Target, a tail terminator from a Planctomycetota bacterium: MPTTAEIADAVASELRTGPFDPALDPVRAWLPLYDLGEMVDLHVTIVAAGRTIAPACRGAVQVDHRIEVAVQQKVAVEDPALADPILALAEGIAAHLTGRPLAAAPQAQWTKTEHAPFVAPEHLHELRQITSIIIVTYRTWEPA
Starting binder, a 64-residue minibinder: DEDSEAARAMLRSFARQAEYYRERGASREQVRALLEIFERFASPLRDSREYRRILERFRELLRR

Predicted structure:
Amino acid sequence: MPTTAEIADAVASELRTGPFDPALDPVRAWLPLYDLGEMVDLHVTIVAAGRTIAPACRGAVQVDHRIEVAVQQKVAVEDPALADPILALAEGIAAHLTGRPLAAAPQAQWTKTEHAPFVAPEHLHELRQITSIIIVTYRTWEPA
Amino acid sequence: DEDSEAARAMLRSFARQAEYYRERGASREQVRALLEIFERFASPLRDSREYRRILERFRELLRR
């Protein structure tokens, strides 16, 4: 069974090979960037965010792996025209991963996609950057 | 309780992924890997109608 880190790598691979133009260059990290500072390019960060273990059938547990995808970019002004393309990309990432098996981790099954915060208000107001968070949950099973 | 709720969730998950493979295609290796996990962890449910339905879907995906 893949680890949560291996599932995160599989998510990064799925986005890298996805139907995005220009192609995405997701980076595995421990946490999303807090302050982009002077970086003006798009950043897509993949984080192995956590696990939940629960009972399944007799002799087995289910493991839900939470993978965070953070889409971040600086915006010069509070103008919807500058933010909307970034948010549309985030929506496209969420849609691409929803319901889709991971080619590099076929044992992990998609269960849920959550897109929140859609815009992190702290980052927008204080740092003039869009931070949009997608959490995808993948399920595996293990012996109890 | 655990058997009813968790068991239905497990079977729904495998049914969903089998249907995805049926609609979008999958390699034999992908289908075989998923079937192996299904048989390993869902086998306590093997007498249920839903289990048998899912198993047949996997076998259809493997037939050429």

The site on the target combines a strand-built surface with a loop beside it. The strands supply Pro55, Ala56, Cys57, Gln109, Trp110, Arg139, Trp141, Glu142 and Pro143. The loop runs from Thr98 to Ala108 and offers Pro101, Leu102, Ala103 and Pro106, along with the positive charge of Arg100. Met1 also lies within reach.

The starting binder lays helix 1 across most of this surface. Its Ala6 and Met10 lie over Ala56 and Cys57, Ser13 and Phe14 sit by Gln109 and Trp141, and Gln17, Tyr20 and Tyr21 reach the Pro101 loop. Helix 2 adds Ile37 and Phe41 near Met1, and the loop after it rests Pro44 and Leu45 on Cys57.

Structures and outcomes here are all computed: each effect comes from a structure prediction model's judgement of the interface, and no experiment has confirmed any of them. Each mutant is built on the working design, the best version so far, and is compared with it.

### Position 37, helix 2

Q: Binder Ile37 packs against the target's Met1 and Gln107. The substitution is I37Q, which trades a greasy side chain for a polar one of similar reach. What happens to predicted binding?

A: Computed binding goes up, and I37Q joins the working design. Gln37 keeps its contact with Gln107 but gives up Met1. A polar side chain probably suits polar Gln107 well enough to make up for the lost greasy contact.

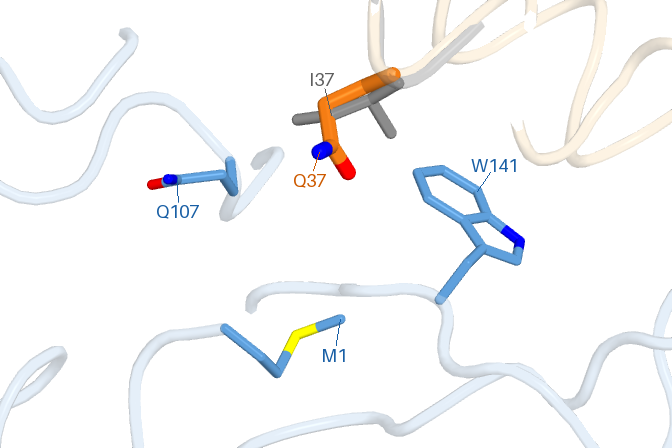
Close-up of I37Q with target residues Met1, Gln107 and Trp141; the old side chain is gray, the new one orange and the target's residues blue. Here and below, any dashes link polar atoms that lie close in one sampled model; the text follows the consensus of the predictions, so the two can differ.

### Position 9, helix 1

Q: Binder Ala9 only grazes the target's Arg139. The substitution A9E puts a negative charge there. Does the new charge pay?

A: Predicted binding is essentially unchanged, so the working design keeps Ala9. Glu9 does form a salt bridge with Arg139, as opposite charges should. Elsewhere, though, binder Tyr20 loses its hydrogen bond to Arg100 and its packing on Pro101, while gaining contact with Trp110. The new salt bridge may simply be offset by those losses.

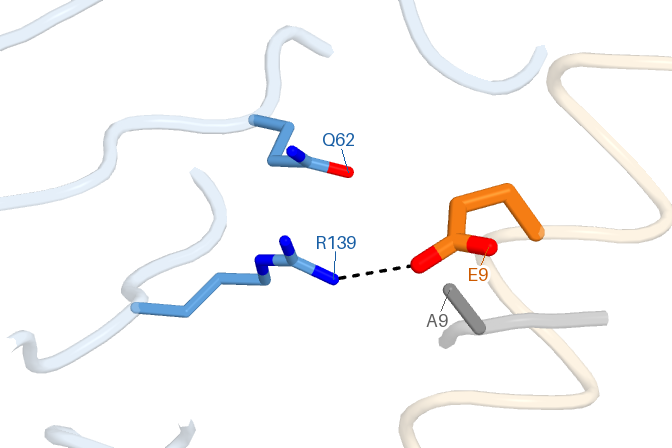
Close-up of A9E with target residues Gln62 and Arg139.

### Positions 6 and 17, helix 1

Q: Two substitutions arrive together, A6P and Q17N. Binder Ala6 rests on the target's Ala56, and Gln17 packs on Pro101 and Gln109. How does the pair fare?

A: This mutant is predicted to improve binding, and both substitutions are carried forward. Pro6 still covers Ala56. Asn17, one carbon shorter than Gln, lets go of Pro101 but hydrogen-bonds to Gln109 while still packing on it. That polar pairing is a plausible benefit, though the two changes cannot be credited separately.

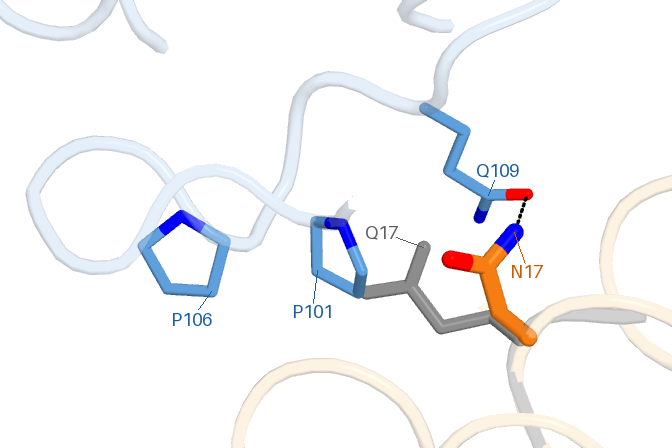
Close-up of Q17N with target residues Pro101, Pro106 and Gln109.

### Positions 14, 40 and 45

Q: This mutant combines F14E, R40K and L45F. Binder Phe14 packs on the target's Gln109 and Trp141, Arg40 just brushes Pro143, and Leu45 sits on Cys57. Can the interface take all three?

A: Computed binding goes down sharply, and the working design stays as it was. The model no longer places the binder reliably, so there are no new contacts to read. Putting a charged Glu where an aromatic ring met Trp141 is a likely problem, but the three changes are not separated here.

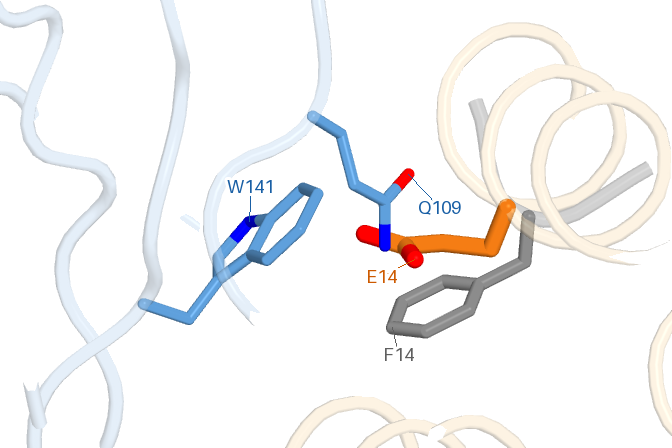
Close-up of F14E, laid onto the earlier design's pose, with target residues Gln109 and Trp141.

### Positions 10, 14 and 41

Q: Now the substitutions are M10F, F14Y and F41M. Binder Met10 packs on the target's Cys57 and Trp141, Phe14 on Gln109 and Trp141, and Phe41 on Met1, Trp141, Glu142 and Pro143. All three new side chains are still large. Is size enough?

A: The mutant is predicted to diminish binding severely, and none of it is kept. Again the model finds no dependable placement for the binder. Without contacts to compare, nothing shows which substitution does the harm, or whether they do it jointly.

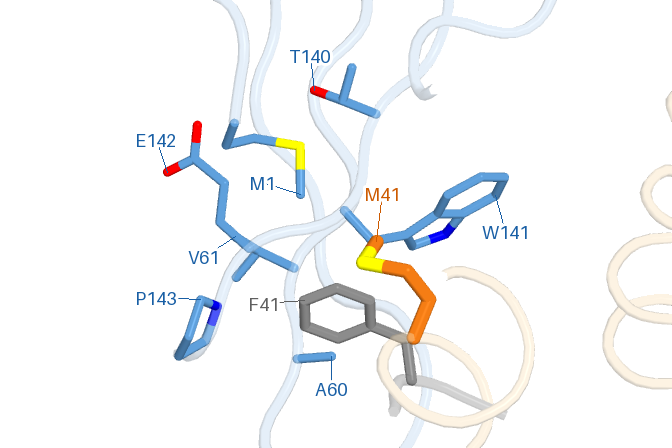
Close-up of F41M, laid onto the earlier design's pose, with target residues Met1, Ala60, Val61, Thr140, Trp141, Glu142 and Pro143.

### Position 21, helix 1

Q: Binder Tyr21 packs on the target's Pro101. Y21W swaps it for a larger aromatic side chain. What does the loop make of it?

A: Computed binding goes up, and Trp21 enters the working design. It covers Leu102 and Pro106 as well as Pro101. Around it, binder Ser13 moves its hydrogen bond from Gln109 to Arg139, Tyr20 gains Trp110, and Arg24 gains Pro101, while Phe14 and Asn17 lose interactions with Gln109. The wider aromatic surface probably suits this largely nonpolar stretch of loop.

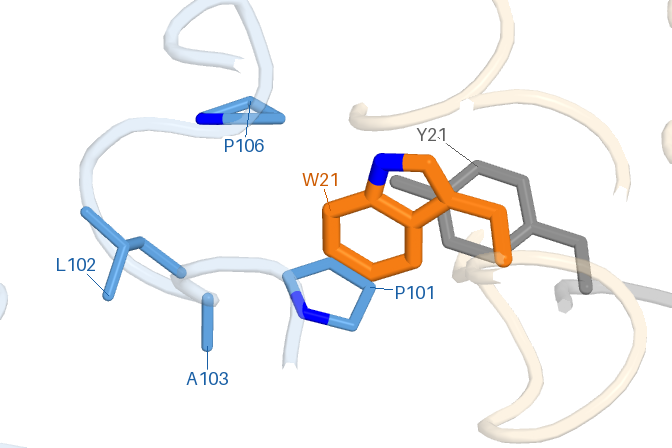
Close-up of Y21W with target residues Pro101, Leu102, Ala103 and Pro106.

### Position 45, the loop after helix 2

Q: Binder Leu45 packs on the target's Cys57. L45A trims it to a single methyl group. How much does that matter?

A: Hardly at all: predicted binding holds level, and the working design retains Leu45. Ala45 has no lasting contact with the target, but neighboring Pro44 now packs on Cys57. That replacement contact may be why the loss goes unnoticed.

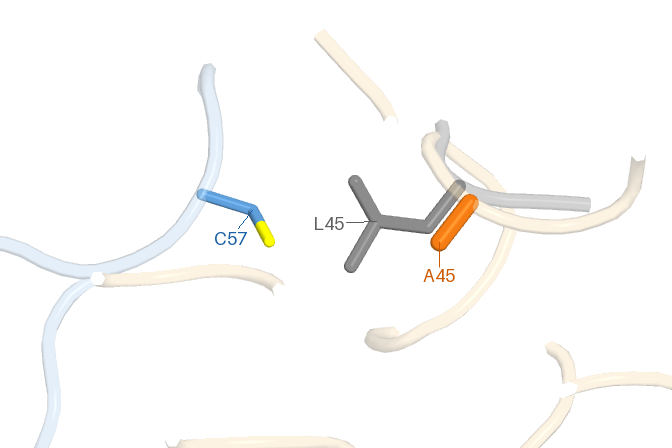
Close-up of L45A with target residue Cys57.

### Position 21 again

Q: Binder Trp21 now packs on the target's Pro101, Leu102 and Pro106. W21L keeps the side chain nonpolar but removes the aromatic rings. Is greasiness alone sufficient?

A: It appears not. The substitution is predicted to impair binding, and Trp21 stays. Leu21 touches only Pro101. Binder Gln30 also loses its hydrogen bond to the backbone of Ala103 and its packing on Pro106, although Arg24 gains a hydrogen bond to the backbone of Ala95. The smaller side chain likely covers too little of the loop.

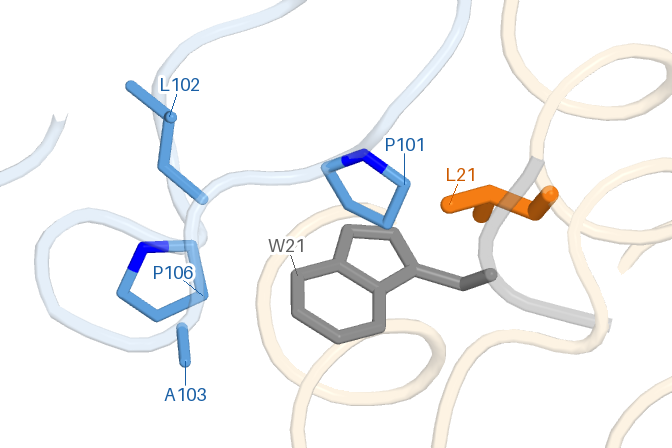
Close-up of W21L with target residues Pro101, Leu102, Ala103 and Pro106.

### Positions 24 and 30

Q: The substitutions are R24T and Q30E. Binder Arg24 forms a salt bridge with the target's Glu14, hydrogen-bonds to the backbone of Pro101 and packs on that residue, yet lies near the like charge of Arg100. Gln30 hydrogen-bonds to the backbone of Ala103 and packs on Pro106. Is it better to remove the positive charge?

A: Computed binding goes down by a large margin, so Arg24 and Gln30 remain. Thr24 merely skims Gly99, Arg100 and Pro101. Glu30 keeps its hydrogen bond to the backbone of Ala103 and packs on Pro101, Ala103 and Pro106. Short, uncharged Thr cannot replace the salt bridge to Glu14, which is a reasonable suspect, but the pair was not split.

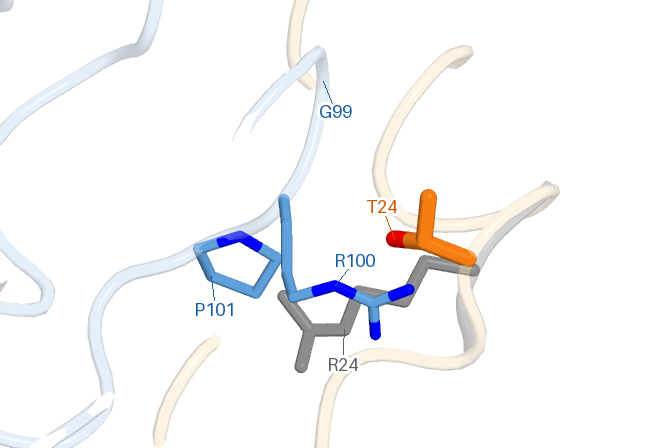
Close-up of R24T, with the old binder laid onto the new pose, and target residues Gly99, Arg100 and Pro101.

### Position 13, helix 1

Q: Small binder Ser13 hydrogen-bonds to the target's Arg139 and packs on Trp141. S13W fills the spot with a very large aromatic side chain. What does the added bulk do?

A: The mutant is predicted to impair binding badly, and Ser13 is retained. Trp13 packs on Gln109, Arg139 and Trp141, but the hydrogen bond to Arg139 is gone. Binder Asn17 loses Gln109, and Tyr20 loses Pro101 and Trp110. The likeliest reading is that so bulky a side chain disturbs its neighbors' fit.

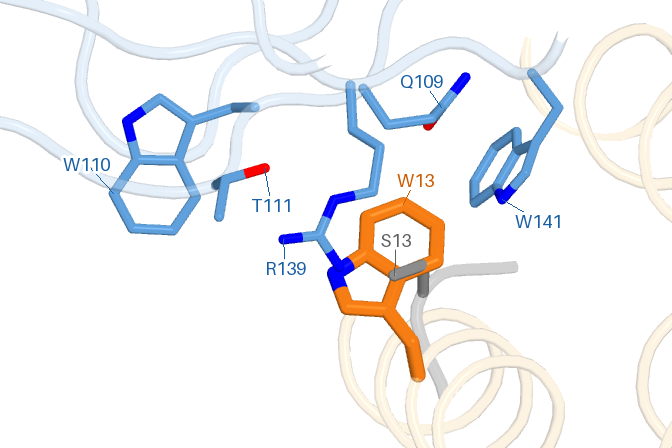
Close-up of S13W with target residues Gln109, Trp110, Thr111, Arg139 and Trp141.

### Positions 16 and 33

Q: Next come R16Q and A33V. Binder Arg16 has no lasting contact with the target at this stage. Ala33 packs on Gln107 and hydrogen-bonds to it through its own backbone. What does the pair do?

A: It is predicted to boost binding, and both substitutions are carried forward. Gln16 just brushes Gln109. Val33 packs on Pro106 as well as Gln107, though the backbone hydrogen bond no longer appears. Extra nonpolar surface against Pro106 may help, but the gain belongs to the pair.

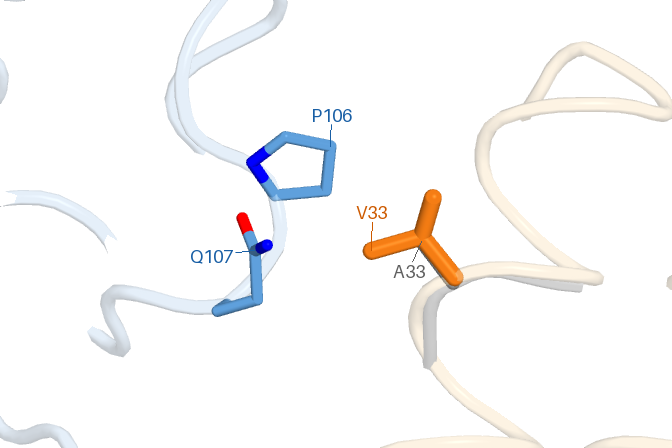
Close-up of A33V with target residues Pro106 and Gln107.

### Position 20, helix 1

Q: Binder Tyr20 packs on the target's Gly99, Pro101 and Trp110. Y20Q keeps a polar end but drops the ring. Can Gln do the same job?

A: Computed binding goes down heavily, and Tyr20 stays. Gln20 still meets Gly99 and Trp110 but not Pro101, while binder Trp21 loses Leu102 and Pro106. New interactions with Gln109 and the backbone of Trp110, made by other binder residues, do not rescue it. An aromatic ring is probably the better partner for Trp110.

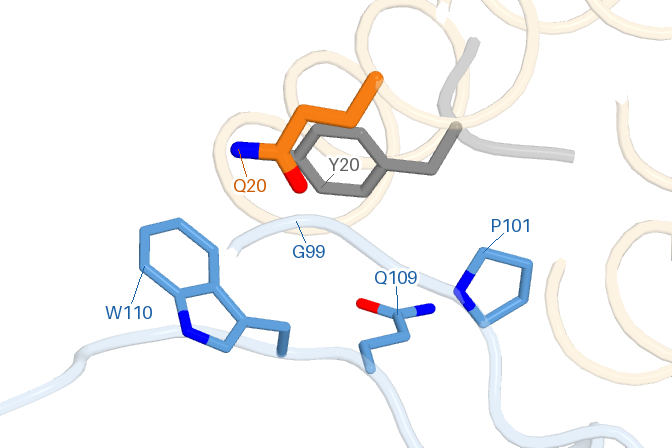
Close-up of Y20Q with target residues Gly99, Pro101, Gln109 and Trp110.

### Position 41, helix 2

Q: Binder Phe41 packs on the target's Met1, Ala60, Trp141, Glu142 and Pro143. F41I stays nonpolar but loses the ring. Will the site notice?

A: Strongly. The substitution is predicted to diminish binding by a large amount, and Phe41 is kept. Ile41 retains most of the same neighbors but misses Ala60. Farther off, binder Tyr20 loses Gly99 and Trp110, and Ser13 trades Arg139 for hydrogen bonds to Gln109 and Trp141. The smaller, non-aromatic side chain probably fills this spot less well.

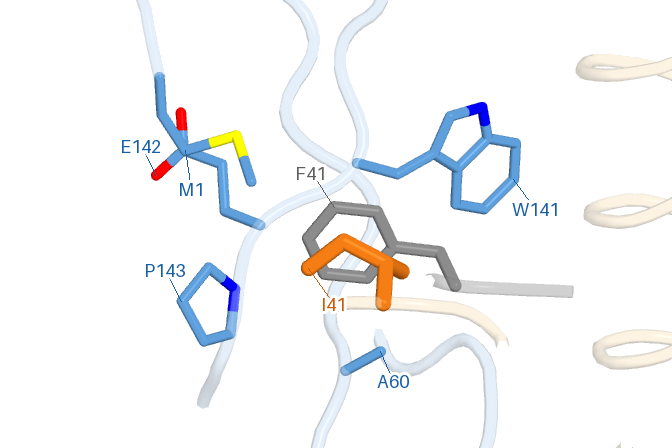
Close-up of F41I with target residues Met1, Ala60, Trp141, Glu142 and Pro143.

### Positions 9, 13 and 58

Q: A9E returns, now with S13T and F58I. Binder Ala9 has no lasting contact with the target. Ser13 hydrogen-bonds to Arg139, packs on Trp141 and uses its backbone to hydrogen-bond to Gln109. Phe58, on helix 3, does not touch the target. Does the company change the result?

A: Computed binding goes up, and all three substitutions enter the working design. Glu9 packs on Arg139 and forms a salt bridge with it. Thr13 keeps its hydrogen bond to Arg139 and packs on Gln109, Arg139 and Trp141. Ile58 stays clear of the target. Opposite charges at Glu9 and Arg139 fit the gain, but A9E alone made no difference earlier, so the credit stays shared.

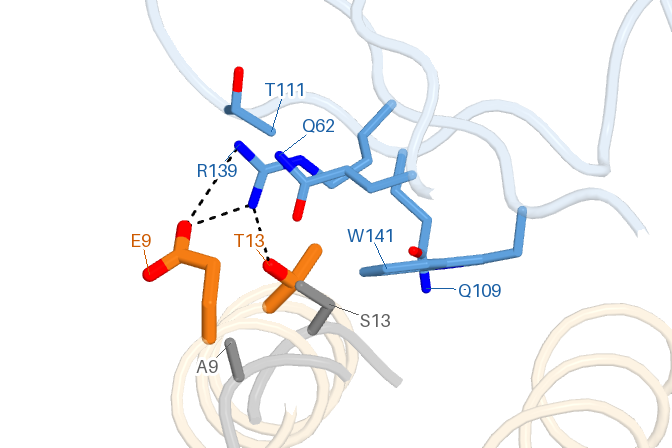
Close-up of S13T and A9E with target residues Gln62, Gln109, Thr111, Arg139 and Trp141.

### Positions 6, 21 and 37

Q: This mutant carries P6Y, W21L and Q37T. Binder Pro6 packs on the target's Pro55 and Ala56, Trp21 on Pro101, and Gln37 on Gln107. What follows from changing all three?

A: The mutant is predicted to impair binding greatly, and it is set aside. The binder shifts on the target. Tyr6 reaches Ala56, Cys57 and Trp141, Leu21 moves to Ala103 and Pro106, and Thr37 stays on Gln107. Thr13 exchanges its hydrogen bond to Arg139 for one to Gln109. Losing the large aromatic at 21 may contribute, as W21L also did poorly alone; the other shares are unknown.

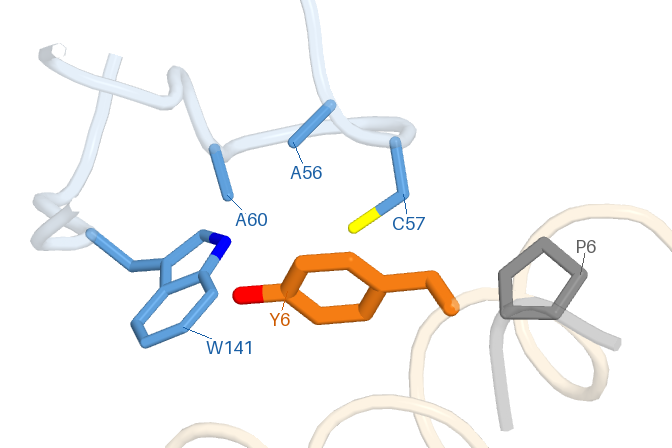
Close-up of P6Y, with the old binder laid onto the new pose, and target residues Ala56, Cys57, Ala60 and Trp141.

### Position 17 again

Q: Binder Asn17 packs on the target's Gln109, and its side chain hydrogen-bonds to the backbone of Trp110. N17M offers a longer, nonpolar side chain. Is that a fair exchange?

A: Computed binding goes down steeply, and Asn17 remains. Met17 packs on Gly99, Gln109 and Trp110, but it cannot replace the Asn side chain's hydrogen bond, a likely part of the cost. Binder Thr13 and Phe14 also lose packing on Gln109, even as Gln16 and Trp21 gain hydrogen bonds to the target's backbone.

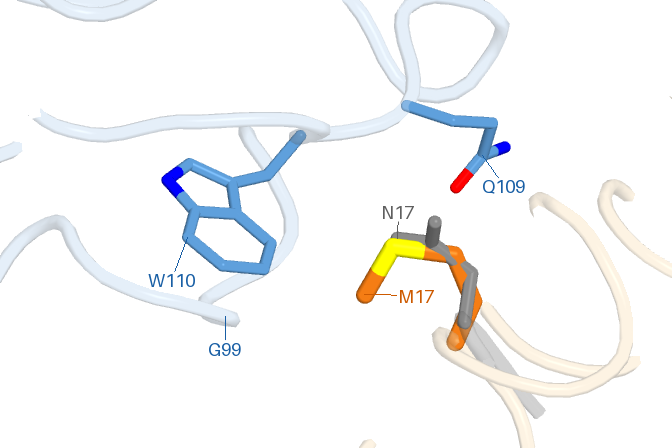
Close-up of N17M with target residues Gly99, Gln109 and Trp110.

### Positions 21 and 37 together

Q: The substitutions W21Y and Q37I bring back both starting residues. Binder Trp21 packs on the target's Pro101, and Gln37 on Gln107. Does the present interface still prefer the newer pair?

A: Predicted binding comes out about even, so the working design is unchanged. Tyr21 keeps Pro101 and adds a hydrogen bond to Gln109; Ile37 packs on Gln107 and Trp141. Thr13 and Phe14 lose packing on Gln109. These gains and losses may balance, though a benefit at one position could also hide a cost at the other.

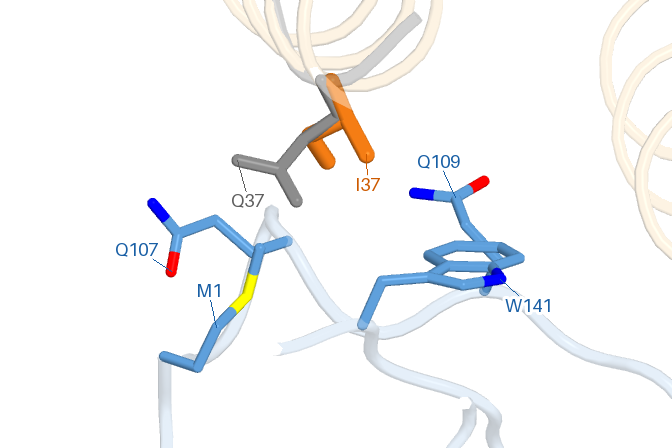
Close-up of Q37I with target residues Met1, Gln107, Gln109 and Trp141.

### The design that leads

The best design overall is the mutant that added A9E, S13T and F58I to the earlier gains. It is predicted to bind far better than the starting binder, and the model is confident of its interface.

Final binder: DEDSEPAREMLRTFAQNAEYWRERGASREQVRVLLEQFERFASPLRDSREYRRILERIRELLRR

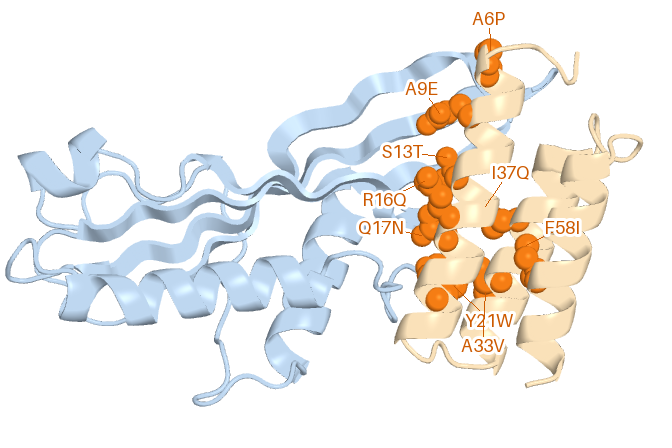
The whole final complex, with the target pale blue, the binder pale orange, and the side chains that differ from the start shown as orange spheres.

### What this target wants from a binder

The predictions favor an aromatic core on helix 1 and helix 2. Tyr20 against Trp110 and Phe41 against Trp141 and its neighbors each come with a heavy predicted loss when the ring is removed. Phe14 also faces Trp141, but it was changed only in combinations, so its importance is likely rather than shown. At position 21, the Pro101 loop favors a large aromatic: Trp does better than Leu, while its edge over Tyr is less certain in the final setting.

Between these rings, the predictions favor modest, polar side chains. Asn17 suits Gln109 and the backbone of Trp110, where Met does badly. Position 13, beside Arg139, accepts Ser or Thr but not Trp. Glu9 adds a fitting opposite charge to Arg139, though its own benefit is unproven. Keeping Arg24 and Gln30 looks prudent, since changing them together is predicted to be costly.

Other positions look more forgiving. Position 37 tolerates Gln and perhaps Ile, Val33 is a reasonable choice beside Pro106, and Leu45 can shrink with little predicted effect. What to avoid, on these predictions, is stripping rings from the core, crowding position 13, or giving up the polar side chain at 17 for extra greasy contact.